Target, the UPF0102 protein B6D55_00125 from unclassified Candidatus Omnitrophota: MNKGRVYEEKASQFLSLKGYKILERNFFSSAGEIDIIAQDKRDLVFVEVKERKNTFYSPYEAVERNKRRKIIQTAKYYLLRRKIKNTPLRFDVVSITEGKNWRVYELIKDAFSVDE

Starting design, a 66-residue minibinder: MTKKEAIKLADKIIKEYIKELNKYYDNMDEETVLESYEVEGDQIKMKLLGIDIYIPSNPKYDKEDE

A model of the two together, with the target as the first chain:
């Protein structure tokens, strides 16, 4: 398991502890990949996992425009493949910052939308 | 890390957020930025400008703070 998959596992465990139901991990399409797909109450949530060292997520940091497009297209493919209709969607970011002897999780709910 | 260490890290994070925001805004302070702060047995949970931040702690070491 590469290092990116290790942090996706940590994010998955973290989200489960926060009440998310993990549905799928590493869902691929020709357009891109979604790290974690989960249910949070009524919302179907597509989660991007970021790893950081000794720097914290800025409250105004945005997912890069091309990355957002890829995630959205992959999410649309997931909906088609699973025949999911009429469910609220959300795009979250989990940022994991590691230092020498510590780890911090930042959860950004609704980090971007389809219209952005 | 201990709960005491996690609290110190939480304080550091709050200060860094404020410092970063003041590069773009004037007079950002803790009252404006920190929306909630909770010390739990196995983590610090806080919210800074809508972002949920969690700092795990090891309950095994928490007795030193009692």
């Amino acid at each position: 398991m590469n290092k990116g998959r290790v942090y996706e596992e940590k994010a998955s465990q973290f989200l489960s502890l926060k009440g998310y139901k993990i549905l799928e991990r590493n869902f691929f399409s020709s357009a891109g990949e979604i790290d974690i797909i989960a249910q949070d109450k009524r919302d179907l949530v597509f989660v991007e996992v970021k790893e950081r060292k000794n720097t914290f997520y800025s409250p105004y940091e945005a997912v890069e425009r091309n990355k957002r497009r890829k995630i959205i297209q992959t999410a649309k493919y997931y909906l088609l493949r699973r025949k999911i209709k009429n469910t609220p969607l959300r795009f979250d970011v989990v940022s994991i910052t590691e230092g020498k002897n510590w780890r911090v999780y930042e959860l950004i709910k609704d980090a971007f939308s389809v219209d952005e | 890390m201990t709960k005491k260490e996690a609290i110190k890290l939480a304080d550091k994070i709050i200060k860094e957020y404020i410092k970063e925001l003041n590069k773009y805004y004037d007079n950002m302070d803790e009252e404006t930025v920190l929306e909630s702060y909770e010390v739990e047995g196995d983590q610090i949970k806080m919210k800074l400008l809508g972002i949920d931040i969690y700092i795990p702690s090891n309950p095994k070491y928490d007795k030193e703070d009692e």

The site centred on a target strand running from Arg103 to Ile108. Binder strand 3 paired with it through backbone hydrogen bonds and reached a target helix carrying Phe14 and Lys18. Binder helix 1 lay against the target loop from Phe56 to Tyr60, and the binder's N-terminus met target Trp102. All structures and binding effects here are computed estimates, and only experiments could confirm them.

## Round 1: Ile13Phe

With Ile13Phe in helix 1, predicted affinity fell, so the starting design remained the current lead. Both side chains touched target Phe56 and Val104, but the binder shifted and its Tyr17 lost a hydrogen bond to target Glu106. The ring probably needed more room than this spot offered.

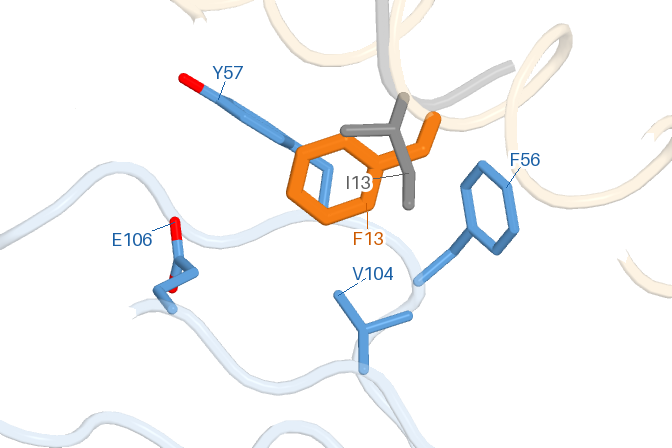
Ile13Phe near target Phe56, Val104 and Glu106, with the old side chain gray, the new one orange and target residues blue. Each close-up shows one of several predicted models, with close polar atoms joined by dashes; only those that persist from model to model count as bonds in the text.

## Round 2: Pro56Leu

Pro56Leu in strand 3 made predicted binding stronger and was carried forward. Leucine kept proline's contact with target Tyr105 and added a backbone hydrogen bond to target Arg103. Proline has no backbone NH to donate, so replacing it likely let the strand pairing extend.

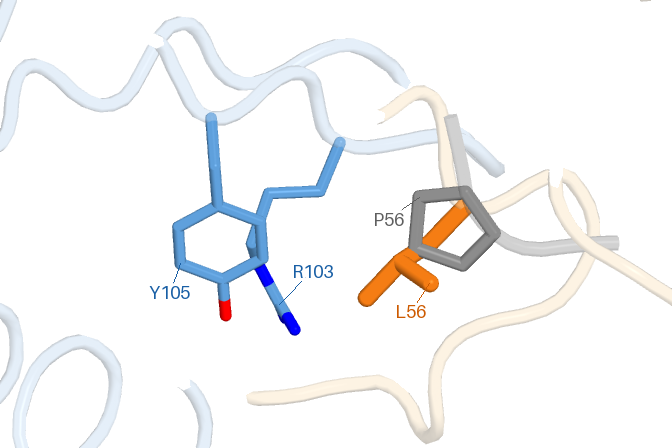
Pro56Leu beside target Arg103 and Tyr105.

## Round 3: Asp52Leu

Asp52Leu in strand 3 sent predicted affinity sharply down. Aspartate had formed a backbone hydrogen bond with target Leu107, whereas the mutant could not be placed reliably on the target. Leucine can make the same backbone bond, so lost polarity or charge may have mattered, but there were no dependable contacts to confirm it.

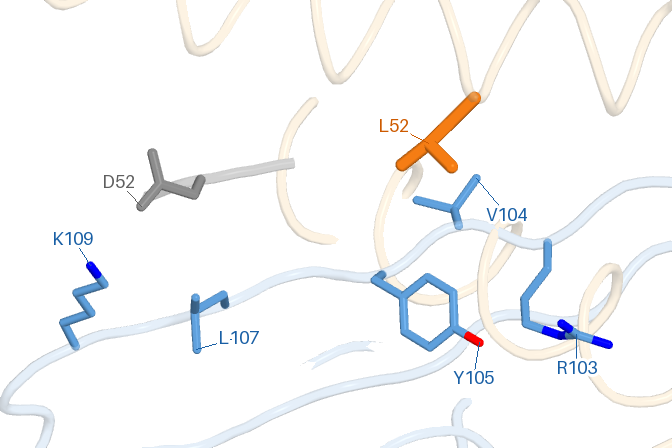
Asp52Leu laid onto the earlier design's pose, with target Tyr105, Leu107 and Lys109.

## Round 4: Ile55Phe

Predicted binding was much weaker with Ile55Phe in strand 3. Isoleucine had rested against target Val104. Phenylalanine reached target Trp102 as well, while binder Ile13 lost touch with Val104. A rigid ring may have crowded the space between the binder's helix and strand.

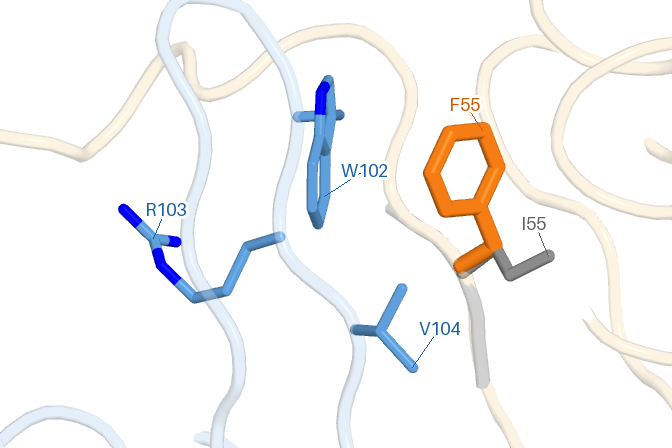
Ile55Phe with target Trp102, Arg103 and Val104.

## Round 5: Ile55Leu

Ile55Leu left predicted affinity essentially unchanged, and the current lead kept isoleucine. Like phenylalanine, leucine added target Trp102 to its contacts and cost binder Ile13 its contact with target Val104. That exchange alone therefore could not explain the previous round, where size or shape seemed the likelier problem.

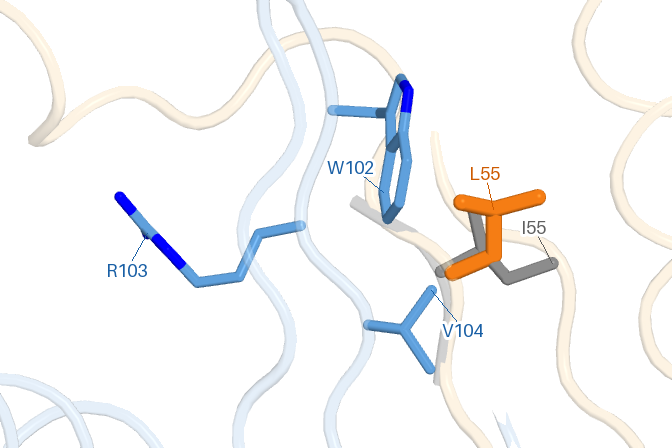
Ile55Leu with target Trp102, Arg103 and Val104.

## Round 6: Ile53His

Ile53His, in strand 3, lowered predicted affinity. Isoleucine had leaned against target Glu106, and histidine did so too while adding a hydrogen bond to it. Binder Asn58 also gained a backbone bond to target Asn101. These gains did not explain the result, though partly burying a polar ring can cost more than a hydrogen bond returns.

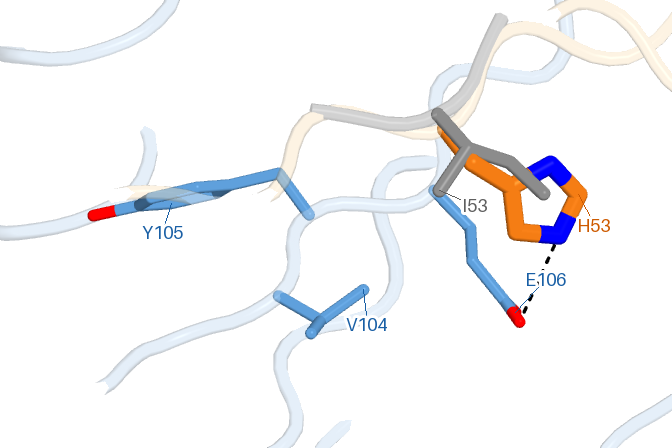
Ile53His near target Val104, Tyr105 and Glu106.

## Round 7: Glu16Pro

After Glu16Pro, predicted binding was far weaker. Glutamate had lain against target Phe56, but proline made no lasting contact, and binder Met1 came away from target Trp102. Proline interrupts helical hydrogen bonding, so it probably distorted helix 1.

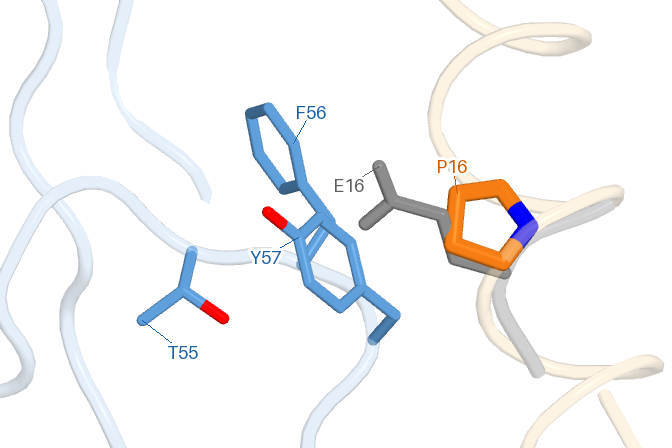
Glu16Pro beside target Thr55, Phe56 and Tyr57.

## Round 8: Glu20Val, Ile51Val and Tyr54Leu

Combining Glu20Val in helix 1 with Ile51Val and Tyr54Leu in strand 3 raised predicted affinity greatly, and all three entered the current lead. Glu20 had rested on target Ser58, while Val20 only grazed Ser58 and Tyr60. Val51 kept target Ile108 but gave up Pro59.

Leu54 retained target Phe14 and the backbone bond to Tyr105, and exchanged contact with Lys18 for packing against Tyr105. Binder Asp52 then formed a salt bridge with target Lys18 and settled against Leu107. Removing the tyrosine ring plausibly freed the lysine for this pairing, although the gain could not be assigned to any one mutation.

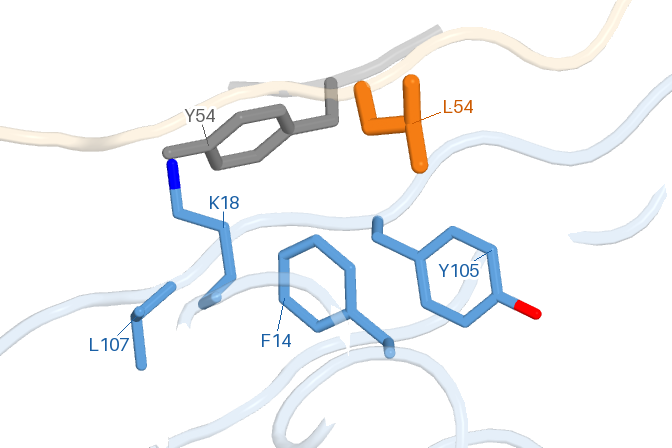
Tyr54Leu among target Phe14, Lys18, Tyr105 and Leu107.

## Round 9: Met1His

Met1His at the binder's N-terminus weakened predicted binding. Methionine had lain against target Trp102, and histidine found no stable partner. New contacts from binder Leu9 to target Val104 and binder Asn58 to target Asn101 did not compensate. A flexible, nonpolar chain seemed better suited to the tryptophan ring.

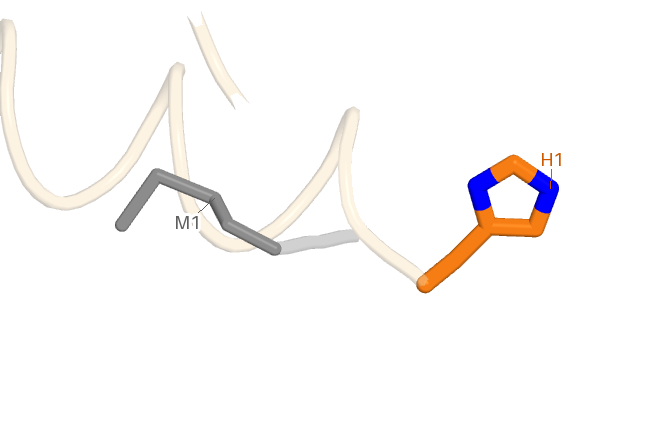
Met1His with the old binder laid onto the new pose and no target residue close enough to draw.

## Round 10: Leu54Trp

Predicted affinity dropped with Leu54Trp. Tryptophan kept target Phe14 and the backbone bond to Tyr105, but reached Leu17 and Lys18 on the target helix instead of packing against Tyr105. Binder Asp52 kept its salt bridge while losing its packing with target Leu107. The large ring apparently fitted less well beside the target strand.

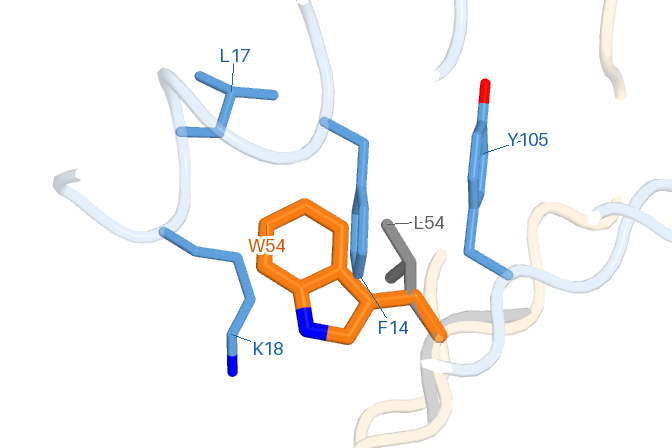
Leu54Trp among target Phe14, Leu17, Lys18 and Tyr105.

## Round 11: Tyr25Asp, Leu54Tyr and Ser57Gln

Together, Tyr25Asp, Leu54Tyr and Ser57Gln made predicted binding much weaker. In the loop after helix 1, Tyr25 had packed and hydrogen-bonded with target Tyr60, and aspartate did neither. Tyr54 again touched target Lys18 in place of packing with Tyr105, and binder Asp52 lost its salt bridge. Loop residue 57 stayed marginal. Both the lost tyrosine and the restored one could have contributed.

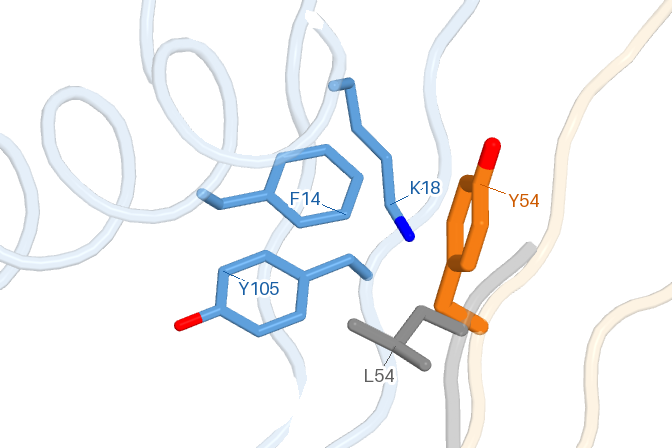
Leu54Tyr with target Phe14, Lys18 and Tyr105.

## Round 12: Leu54Phe

Leu54Phe alone reduced predicted affinity. The ring touched target Phe14 and Lys18, and the salt bridge from binder Asp52 disappeared. Tryptophan had also done worse while sparing that bridge, so a better common explanation was that every aromatic tried here lacked leucine's packing against target Tyr105.

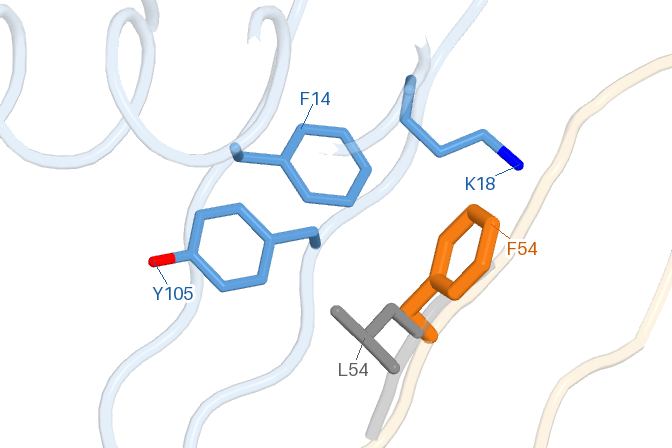
Leu54Phe with target Phe14, Lys18 and Tyr105.

## Round 13: Met1Tyr, Val51Met and Ser57Thr

Predicted affinity fell steeply with Met1Tyr, Val51Met and Ser57Thr. Tyrosine lost methionine's contact with target Trp102, as histidine had. Met51 reached target Pro59 in addition to Ile108, and Thr57, like serine, only brushed target Asn101 and Trp102. The N-terminal loss was a plausible contributor, but the contacts did not account for the size of the drop.

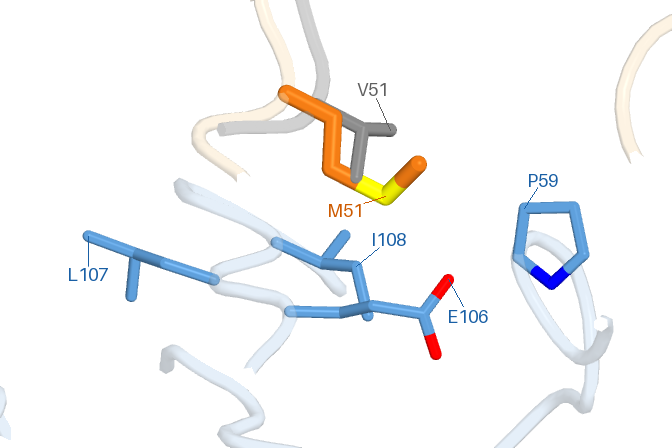
Val51Met near target Pro59, Glu106 and Ile108.

## Round 14: Tyr17Phe, Leu21Asn and Asn58Glu

Tyr17Phe and Leu21Asn in helix 1, with Asn58Glu in the loop after strand 3, gave weaker predicted binding. Tyr17 had touched target Pro59 and hydrogen-bonded to Glu106 and the Tyr57 backbone. Phenylalanine, lacking the hydroxyl, merely skimmed Tyr57. Asn21 kept little of leucine's contact with target Tyr60.

Glu58 made a much closer approach than asparagine, including a salt bridge to target Arg103 and a backbone bond to Asn101. The losses along the helix probably outweighed these additions.

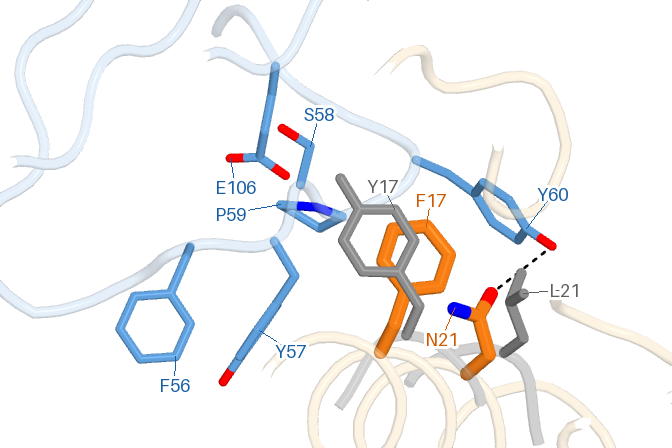
Tyr17Phe and Leu21Asn near target Tyr57, Pro59, Tyr60 and Glu106.

## Round 15: Ile13Leu, Asp52Glu and Ser57Pro

With Ile13Leu, Asp52Glu and Ser57Pro, predicted affinity declined. Leu13 still met target Phe56 and Val104, Glu52 kept aspartate's contacts and added a salt bridge to target Lys109, and Pro57 remained peripheral. Target Tyr60 lost binder Tyr24 but gained Val51. Nothing here clearly explained the decline, and the extra salt bridge did not prevent it.

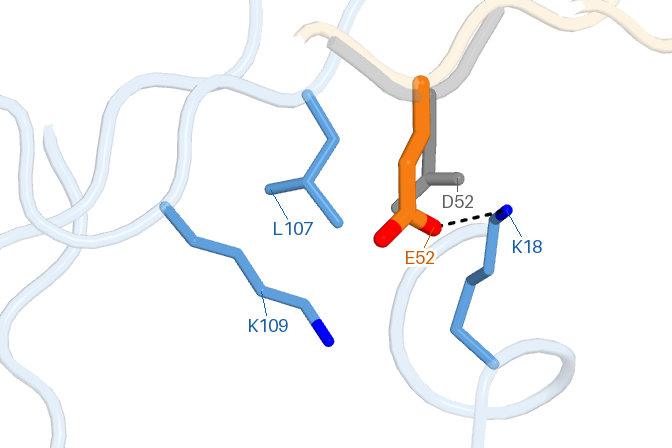
Asp52Glu with target Lys18, Leu107 and Lys109.

## Round 16: Glu66Leu

Glu66Leu at the binder's C-terminus strengthened predicted binding and became part of the current lead. Glutamate had only grazed the target's Met1 and Val6, and leucine had no consistent target contact. Binder Asp52 also lost its packing with target Leu107, so the contacts offered no explanation for the improvement.

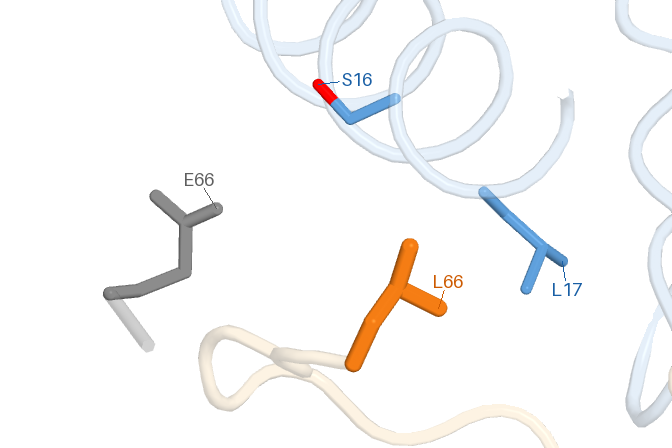
Glu66Leu with target Ser16 and Leu17, the old binder laid onto the new pose.

## Round 17: Asn58Asp

Predicted binding was weaker after Asn58Asp. Both residues made only glancing contact with target Asn101, and binder Ile53 gained packing against target Glu106. The added negative charge may have been unfavorable in this loop, but the contacts did not show why.

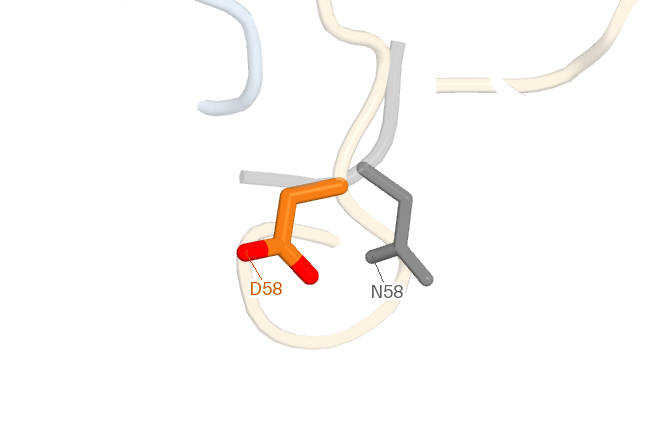
Asn58Asp, with no target residue close enough to draw.

## Round 18: Met1Gln, Ile13Leu and Ile53Phe

Met1Gln, Ile13Leu and Ile53Phe brought a large fall in predicted affinity. Gln1 lost target Trp102, while Leu13 kept isoleucine's partners. Phe53 pressed against target Glu106, which isoleucine had touched only lightly. Binder Tyr17 lost its hydrogen bond to that glutamate, and binder Leu9 left target Phe56. The new ring may have crowded Glu106, though its effect was not isolated.

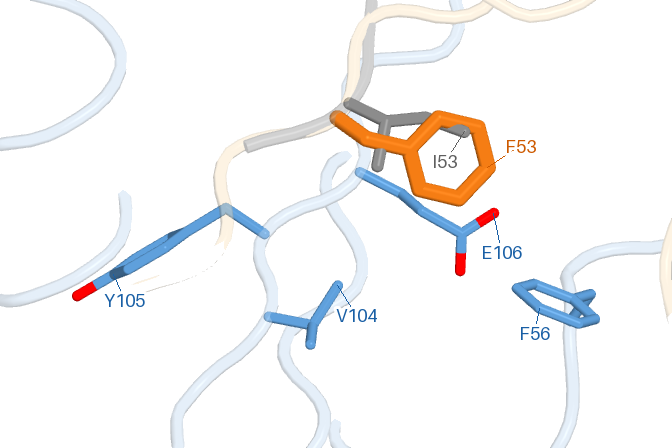
Ile53Phe near target Phe56, Val104 and Glu106.

## The best design and its lessons

The best design carried Glu20Val, Ile51Val, Tyr54Leu, Pro56Leu and Glu66Leu, and its predicted binding was far stronger than that of the start, with a confidently modelled interface.

Final sequence: MTKKEAIKLADKIIKEYIKVLNKYYDNMDEETVLESYEVEGDQIKMKLLGVDILILSNPKYDKEDL

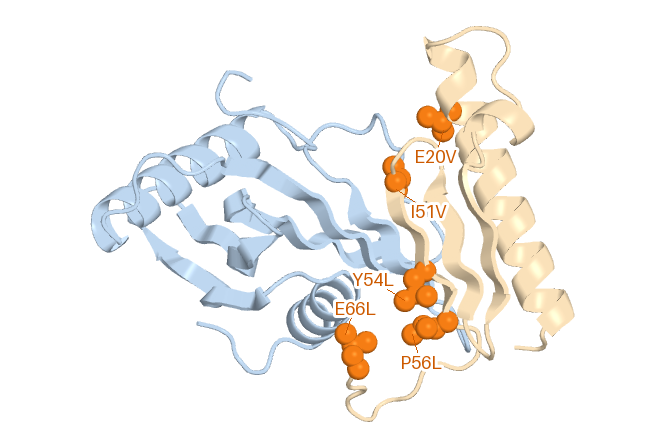
The final complex, with the target pale blue, the binder pale orange and side chains that differ from the start as orange spheres.

The predictions favor a binder strand whose backbone at positions 52, 54 and 56 pairs with target Leu107, Tyr105 and Arg103. Along it, they favor aspartate at 52 beside target Lys18, leucine at 54 against target Phe14 and Tyr105, and leucine over proline at 56. Modest aliphatic side chains suit the positions between: valine at 51, isoleucine at 53, and isoleucine or leucine at 55.

Outside the strand, they favor binder Met1 on target Trp102, binder Ile13 against target Phe56 and Val104, and a tyrosine at 17 that can hydrogen-bond to target Glu106 and the Tyr57 backbone. Binder Leu21, Tyr24 and Tyr25 supply nonpolar and aromatic cover for target Tyr60. The evidence for positions 17, 21, 25 and 51 comes only from combined mutations, and position 24 was never varied.

The predictions argue against aromatic rings at binder positions 13, 53, 54 and 55, proline within helix 1, and leucine at 52. They favor preserving the close fit of strand and helix over adding a hydrogen bond or salt bridge, since several variants gained one and still lost predicted affinity.